Student: The target is a bacterial transferase hexapeptide repeat protein from Eubacteriales: MFFVHRVLINARRIVITAYYRFVYRDRFVYGQHFKFRGNFKLYIEPTGRVEFGDNCFVNNYFSATSIKKIKIGNDCIFGEGVKIYDHNHKYSEKNAGISIHSQGFTSKEVSIGNNCWIASNVTILAGVHIGDNCVIGANCLIYKDVPAGSVIKHKEELMGGIQ

The starting binder is a nanobody, numbered sequentially along its chain: DVQLQESGGGSVQAGGSLTLSCTASGLDSRATLMGWYRQAPGKERELIATILSATRIGYKDSVQGRFIITRDNTGDNTKSTVTLQMNRLKPEDTAVYYCNTEDLWTGKETWGQGTRVTVSS

Tutor: All structures and outcomes here are computed, and none has been confirmed by experiment.

Student: What does E102T do in the binder's CDR3?

Tutor: Predicted binding is weaker. E102 forms a salt bridge with target K153 and a hydrogen bond to the backbone of target A138. Threonine is shorter and uncharged, so it probably cannot replace them, though the variant has no reliable placement to inspect.

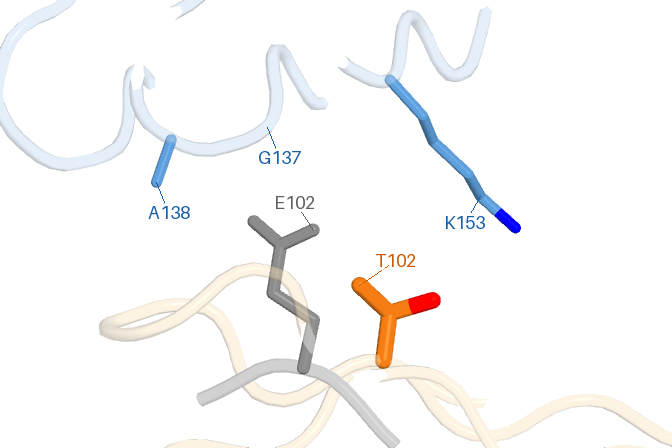
E102T near target G137, A138 and K153, with the old side chain gray, the new one orange and target residues blue. Here and below, any dashes link polar atoms that lie close in one sampled model; the text goes by what most predictions agree on, which may be fewer bonds.

Student: What about R30Q/R56Y/I57L/N100G, across all three loops?

Tutor: It ranks worse, and its position on the target is uncertain. In the starting binder, R56 hydrogen bonds to target N115 and N100 to target K153, while R30 and I57 only graze the surface. Glycine removes the side chain at 100, which may matter, but no swap can be singled out.

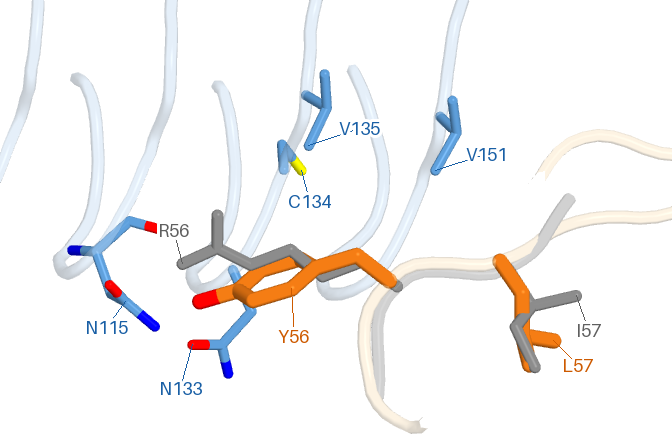
R56Y and I57L, laid onto the earlier design's pose, near target N115, N133, V135 and V151.

Student: And G58A in CDR2?

Tutor: Predicted binding is about the same. Alanine, like glycine, just brushes target V151. Elsewhere, binder L104 and W105 gain backbone hydrogen bonds and E102 settles against target A138, while binder L33 loses target V135. The added methyl seems tolerated without helping, so the starting design stays.

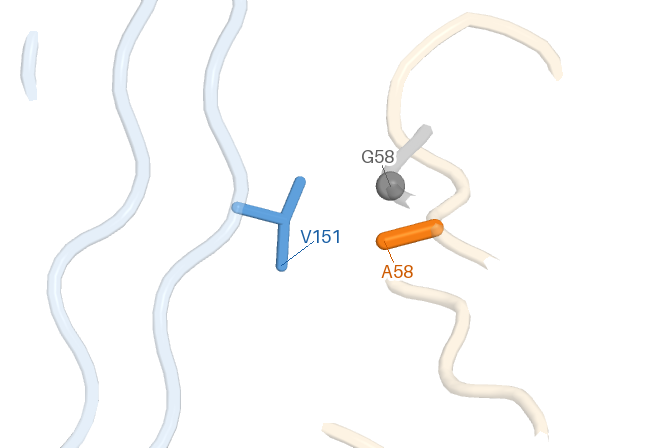
G58A beside target V151.

Student: How does R56K, in the same loop, fare?

Tutor: It is predicted to bind more tightly and becomes the best design so far. Arginine hydrogen bonds to target N115, including its backbone, and rests on target V135. Lysine gives up those bonds but lies against both N133 and V135. Its slimmer, flexible end may fit this patch more easily while keeping the positive charge.

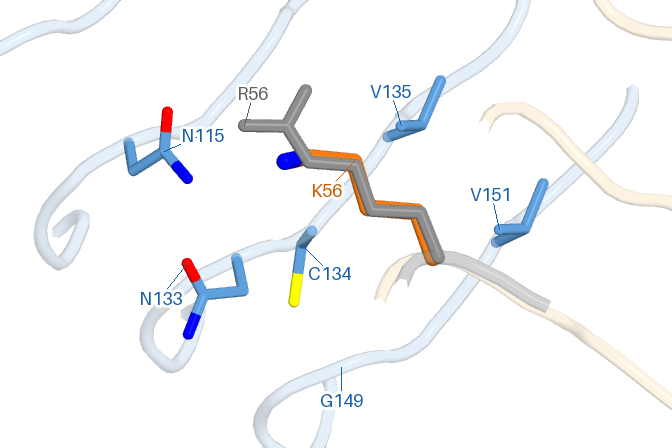
R56K among target N115, N133, V135 and V151.

Student: Starting from that, what comes of R30V/K56R/I57N/E109K?

Tutor: The modelled interaction gets much weaker, with no dependable binding arrangement. Binder E109 forms a salt bridge with target K153, so lysine there could turn attraction into repulsion. But the variant also undoes the lysine at 56 and alters the light contacts at 30 and 57, so the cause stays open.

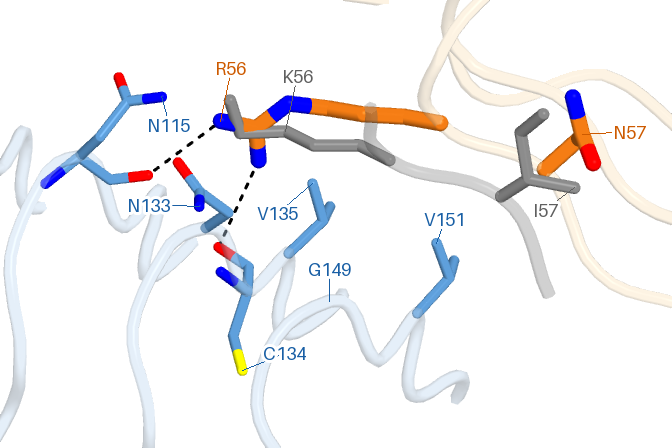
K56R and I57N near target N115, N133, V135, G149 and V151.

Student: What happens with W105F in CDR3?

Tutor: That is a poorer predicted binder. Tryptophan spreads over target F57, N59, I77, G79 and W117, with a backbone hydrogen bond to S120. Phenylalanine keeps most of that packing but loses G79 and the S120 bond. Its backbone bonds to target E80 instead, and binder T106 and G107 take up S120. The larger ring probably covers this broad, largely nonpolar patch better.

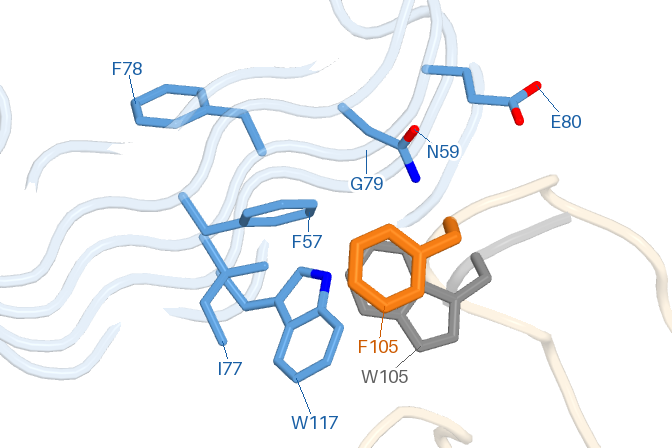
W105F with target F57, N59, I77, G79, E80 and W117.

Student: How about L33M/L52Y/I57M/G107F?

Tutor: It ranks far worse, and no convincing complex emerges. Beforehand, binder L33 sits against target V135, V151 and K153, and L52 against V135. Binder I57 and G107 make only glancing contact, the latter with target A138. The added bulk could crowd the interface, but these swaps cannot be judged separately.

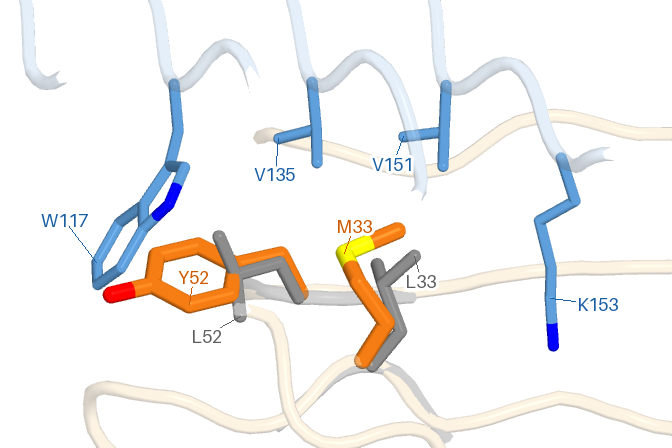
L33M and L52Y, laid onto the earlier design's pose, near target W117, V135, V151 and K153.

Student: And L52F by itself, in CDR2?

Tutor: Predicted binding is stronger, and the swap joins K56 in the best design so far. Leucine reaches only target V135, whereas phenylalanine also meets W117. A flat, nonpolar ring seems well suited to spanning the valine and the neighbouring tryptophan.

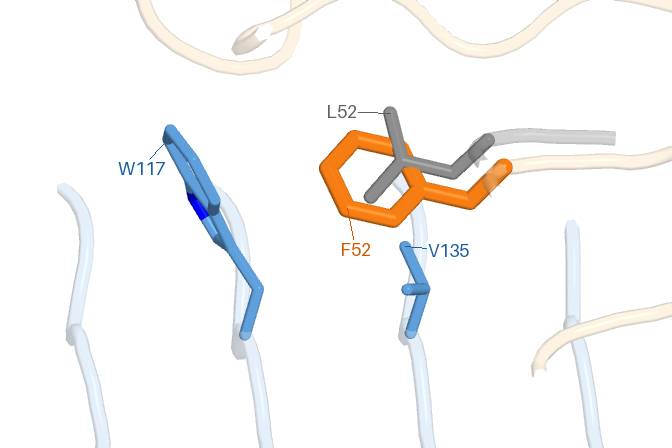
L52F beside target W117 and V135.

Student: What does S29A/L33V/S53D/T55R do to CDR1 and CDR2?

Tutor: This variant is a far better predicted binder, and all four swaps carry forward. Binder V33 keeps target V151 but gives up leucine's contacts with V135 and K153. Binder R55 skims target N115 and N133 as well as G149, which threonine already brushed. Positions 29 and 53 have no consistent contact before or after.

Nearby, binder T50 gains target K153 and K56 gains N115, while framework Y37 loses its hydrogen bond to K153. The loops may settle more comfortably, but the contacts don't explain so large a gain, and no single swap can take the credit.

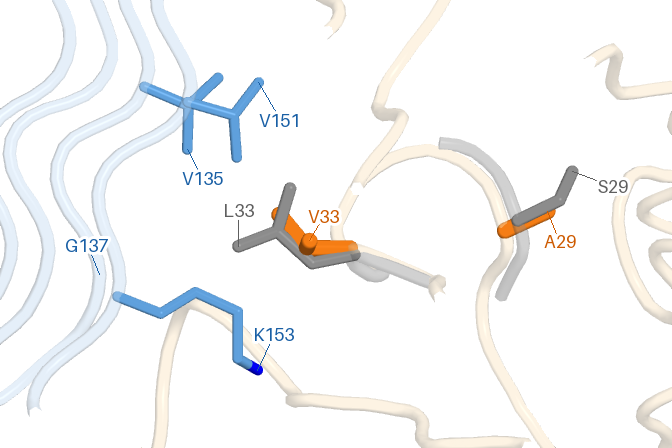
L33V and S29A, with target V135, G137, V151 and K153.

Student: What about G58M on that background?

Tutor: It is predicted to bind far more weakly. Methionine presses against target V151, which glycine only grazes, so more contact need not mean improvement. Since alanine was tolerated earlier, there may be room for only a small side chain.

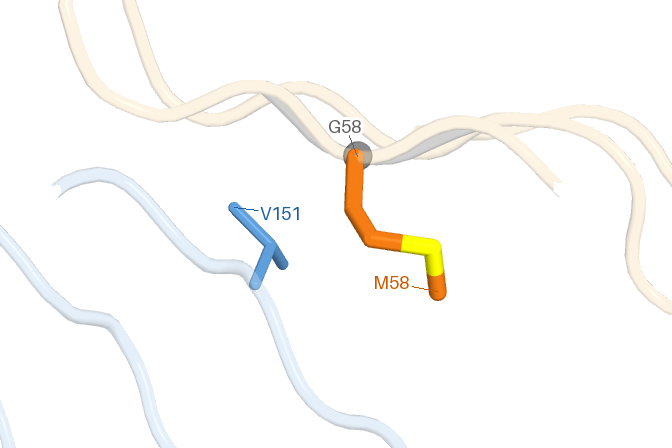
G58M beside target V151.

Student: How does F52Q turn out?

Tutor: Predicted binding is much weaker. Glutamine keeps target V135 but loses W117, and binder L104 comes away from target A119. Binder Y37 regains its hydrogen bond to target K153 and E102 packs closer to that lysine, evidently without compensating. A polar amide seems a poor substitute for a ring on this hydrophobic patch.

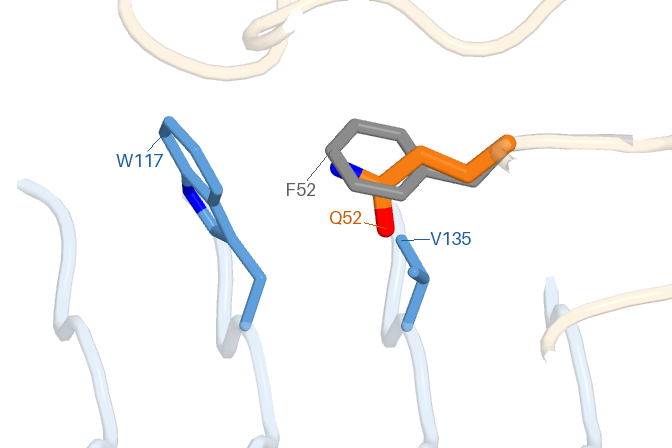
F52Q beside target W117 and V135.

Student: And F52H/I57V/G58S/E102R?

Tutor: It ranks far worse and cannot be placed with confidence. Position 52 gets a more polar ring, and arginine at 102 puts a positive charge where glutamate paired with target K153. Either could hurt. The swaps also affect binder I57, whose backbone now bonds to that of target G149, and G58 beside target V151, so the blame cannot be divided.

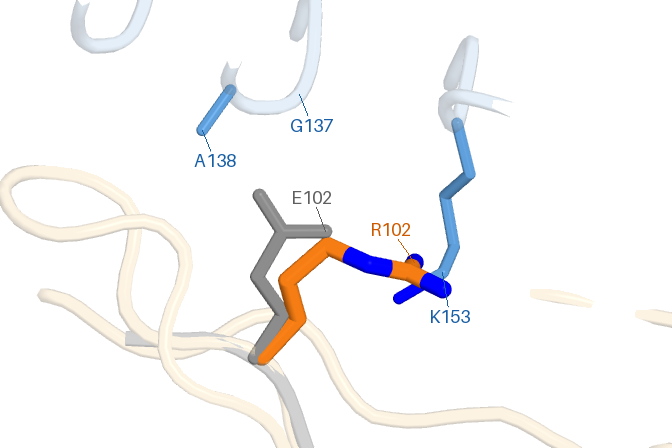
E102R, laid onto the earlier design's pose, near target G137, A138 and K153.

Student: What is the result of F52G/G58E/L104S/W105L?

Tutor: The modelled interaction gets far weaker, leaving no trustworthy structure. Binder F52, L104 and W105 all lie against target W117, and L104 also covers A119 and V135. Shrinking them together plausibly strips away much of the hydrophobic contact, though the larger, charged residue at 58 may contribute too.

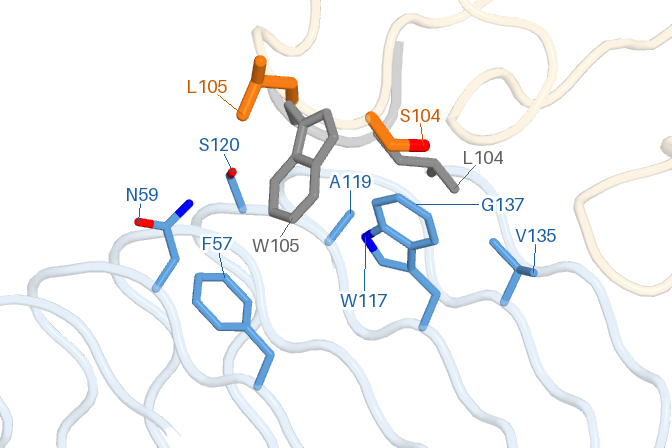
W105L and L104S, laid onto the earlier design's pose, near target F57, W117, A119, S120 and V135.

Student: What about T50F/F52V/N100D/L104F?

Tutor: It is a much poorer predicted binder, with an uncertain placement. Rings replace binder T50, which sits against target V151 and K153, and L104, while position 52 loses its ring. Aspartate at 100 could in principle pair with target K153, but its effect is hidden among the others. Rearranging the bulk may simply spoil the fit.

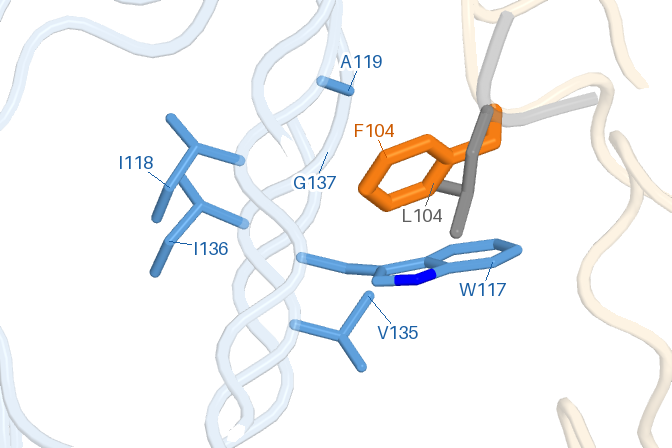
L104F near target W117, A119, V135 and G137.

Student: And K56R alone?

Tutor: Predicted binding is weaker, so lysine stays. Lysine lies along target N115, N133 and V135. Arginine keeps N133 and hydrogen bonds to the N115 backbone, but loses V135. That loss cannot be the whole explanation, since the starting arginine did touch V135. Still, lysine ranks better in both backgrounds despite arginine's hydrogen bonding.

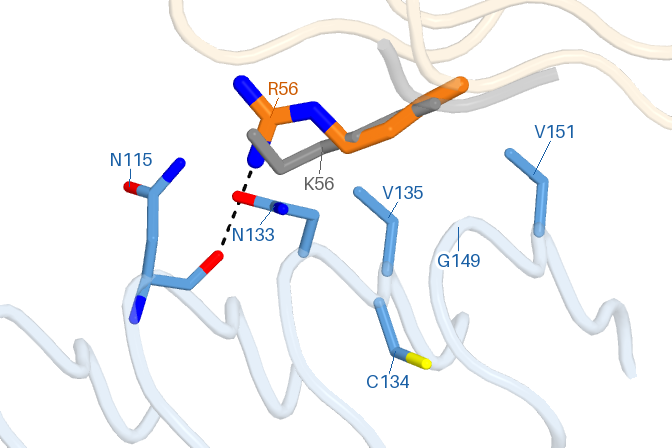
K56R among target N115, N133, V135 and V151.

Student: Which design is best overall?

Tutor: The one carrying S29A/L33V/L52F/S53D/T55R/R56K. It ranks far better than the start, and its predicted interface is moderately confident: DVQLQESGGGSVQAGGSLTLSCTASGLDARATVMGWYRQAPGKERELIATIFDARKIGYKDSVQGRFIITRDNTGDNTKSTVTLQMNRLKPEDTAVYYCNTEDLWTGKETWGQGTRVTVSS

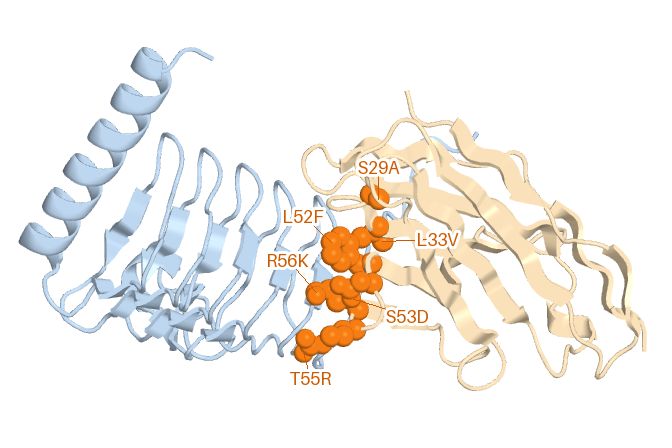
The whole final complex, with the target pale blue, the binder pale orange and side chains that differ from the start as orange spheres.

Student: What does this target want from a binder?

Tutor: The predictions favor hydrophobic cover over the strand surface around target W117 and V135. That means phenylalanine at binder 52 and tryptophan at 105, which extends to target F57 and I77. Binder A31 and L104 join in, though neither was tested alone.

They also favor acidic and polar partners for target K153: glutamate at binder 102, supported by E109 and N100, of which only 102 was tested separately. Lysine is preferred at binder 56, along target N115, N133 and V135. Around target V151, binder V33 and T50 provide modest packing and 58 is best kept small. A29, V33, D53 and R55 are supported only as a group.

The predictions argue against glutamine at 52, a smaller ring at 105, a long side chain at 58, arginine at 56, and removing or reversing the negative charges facing target K153.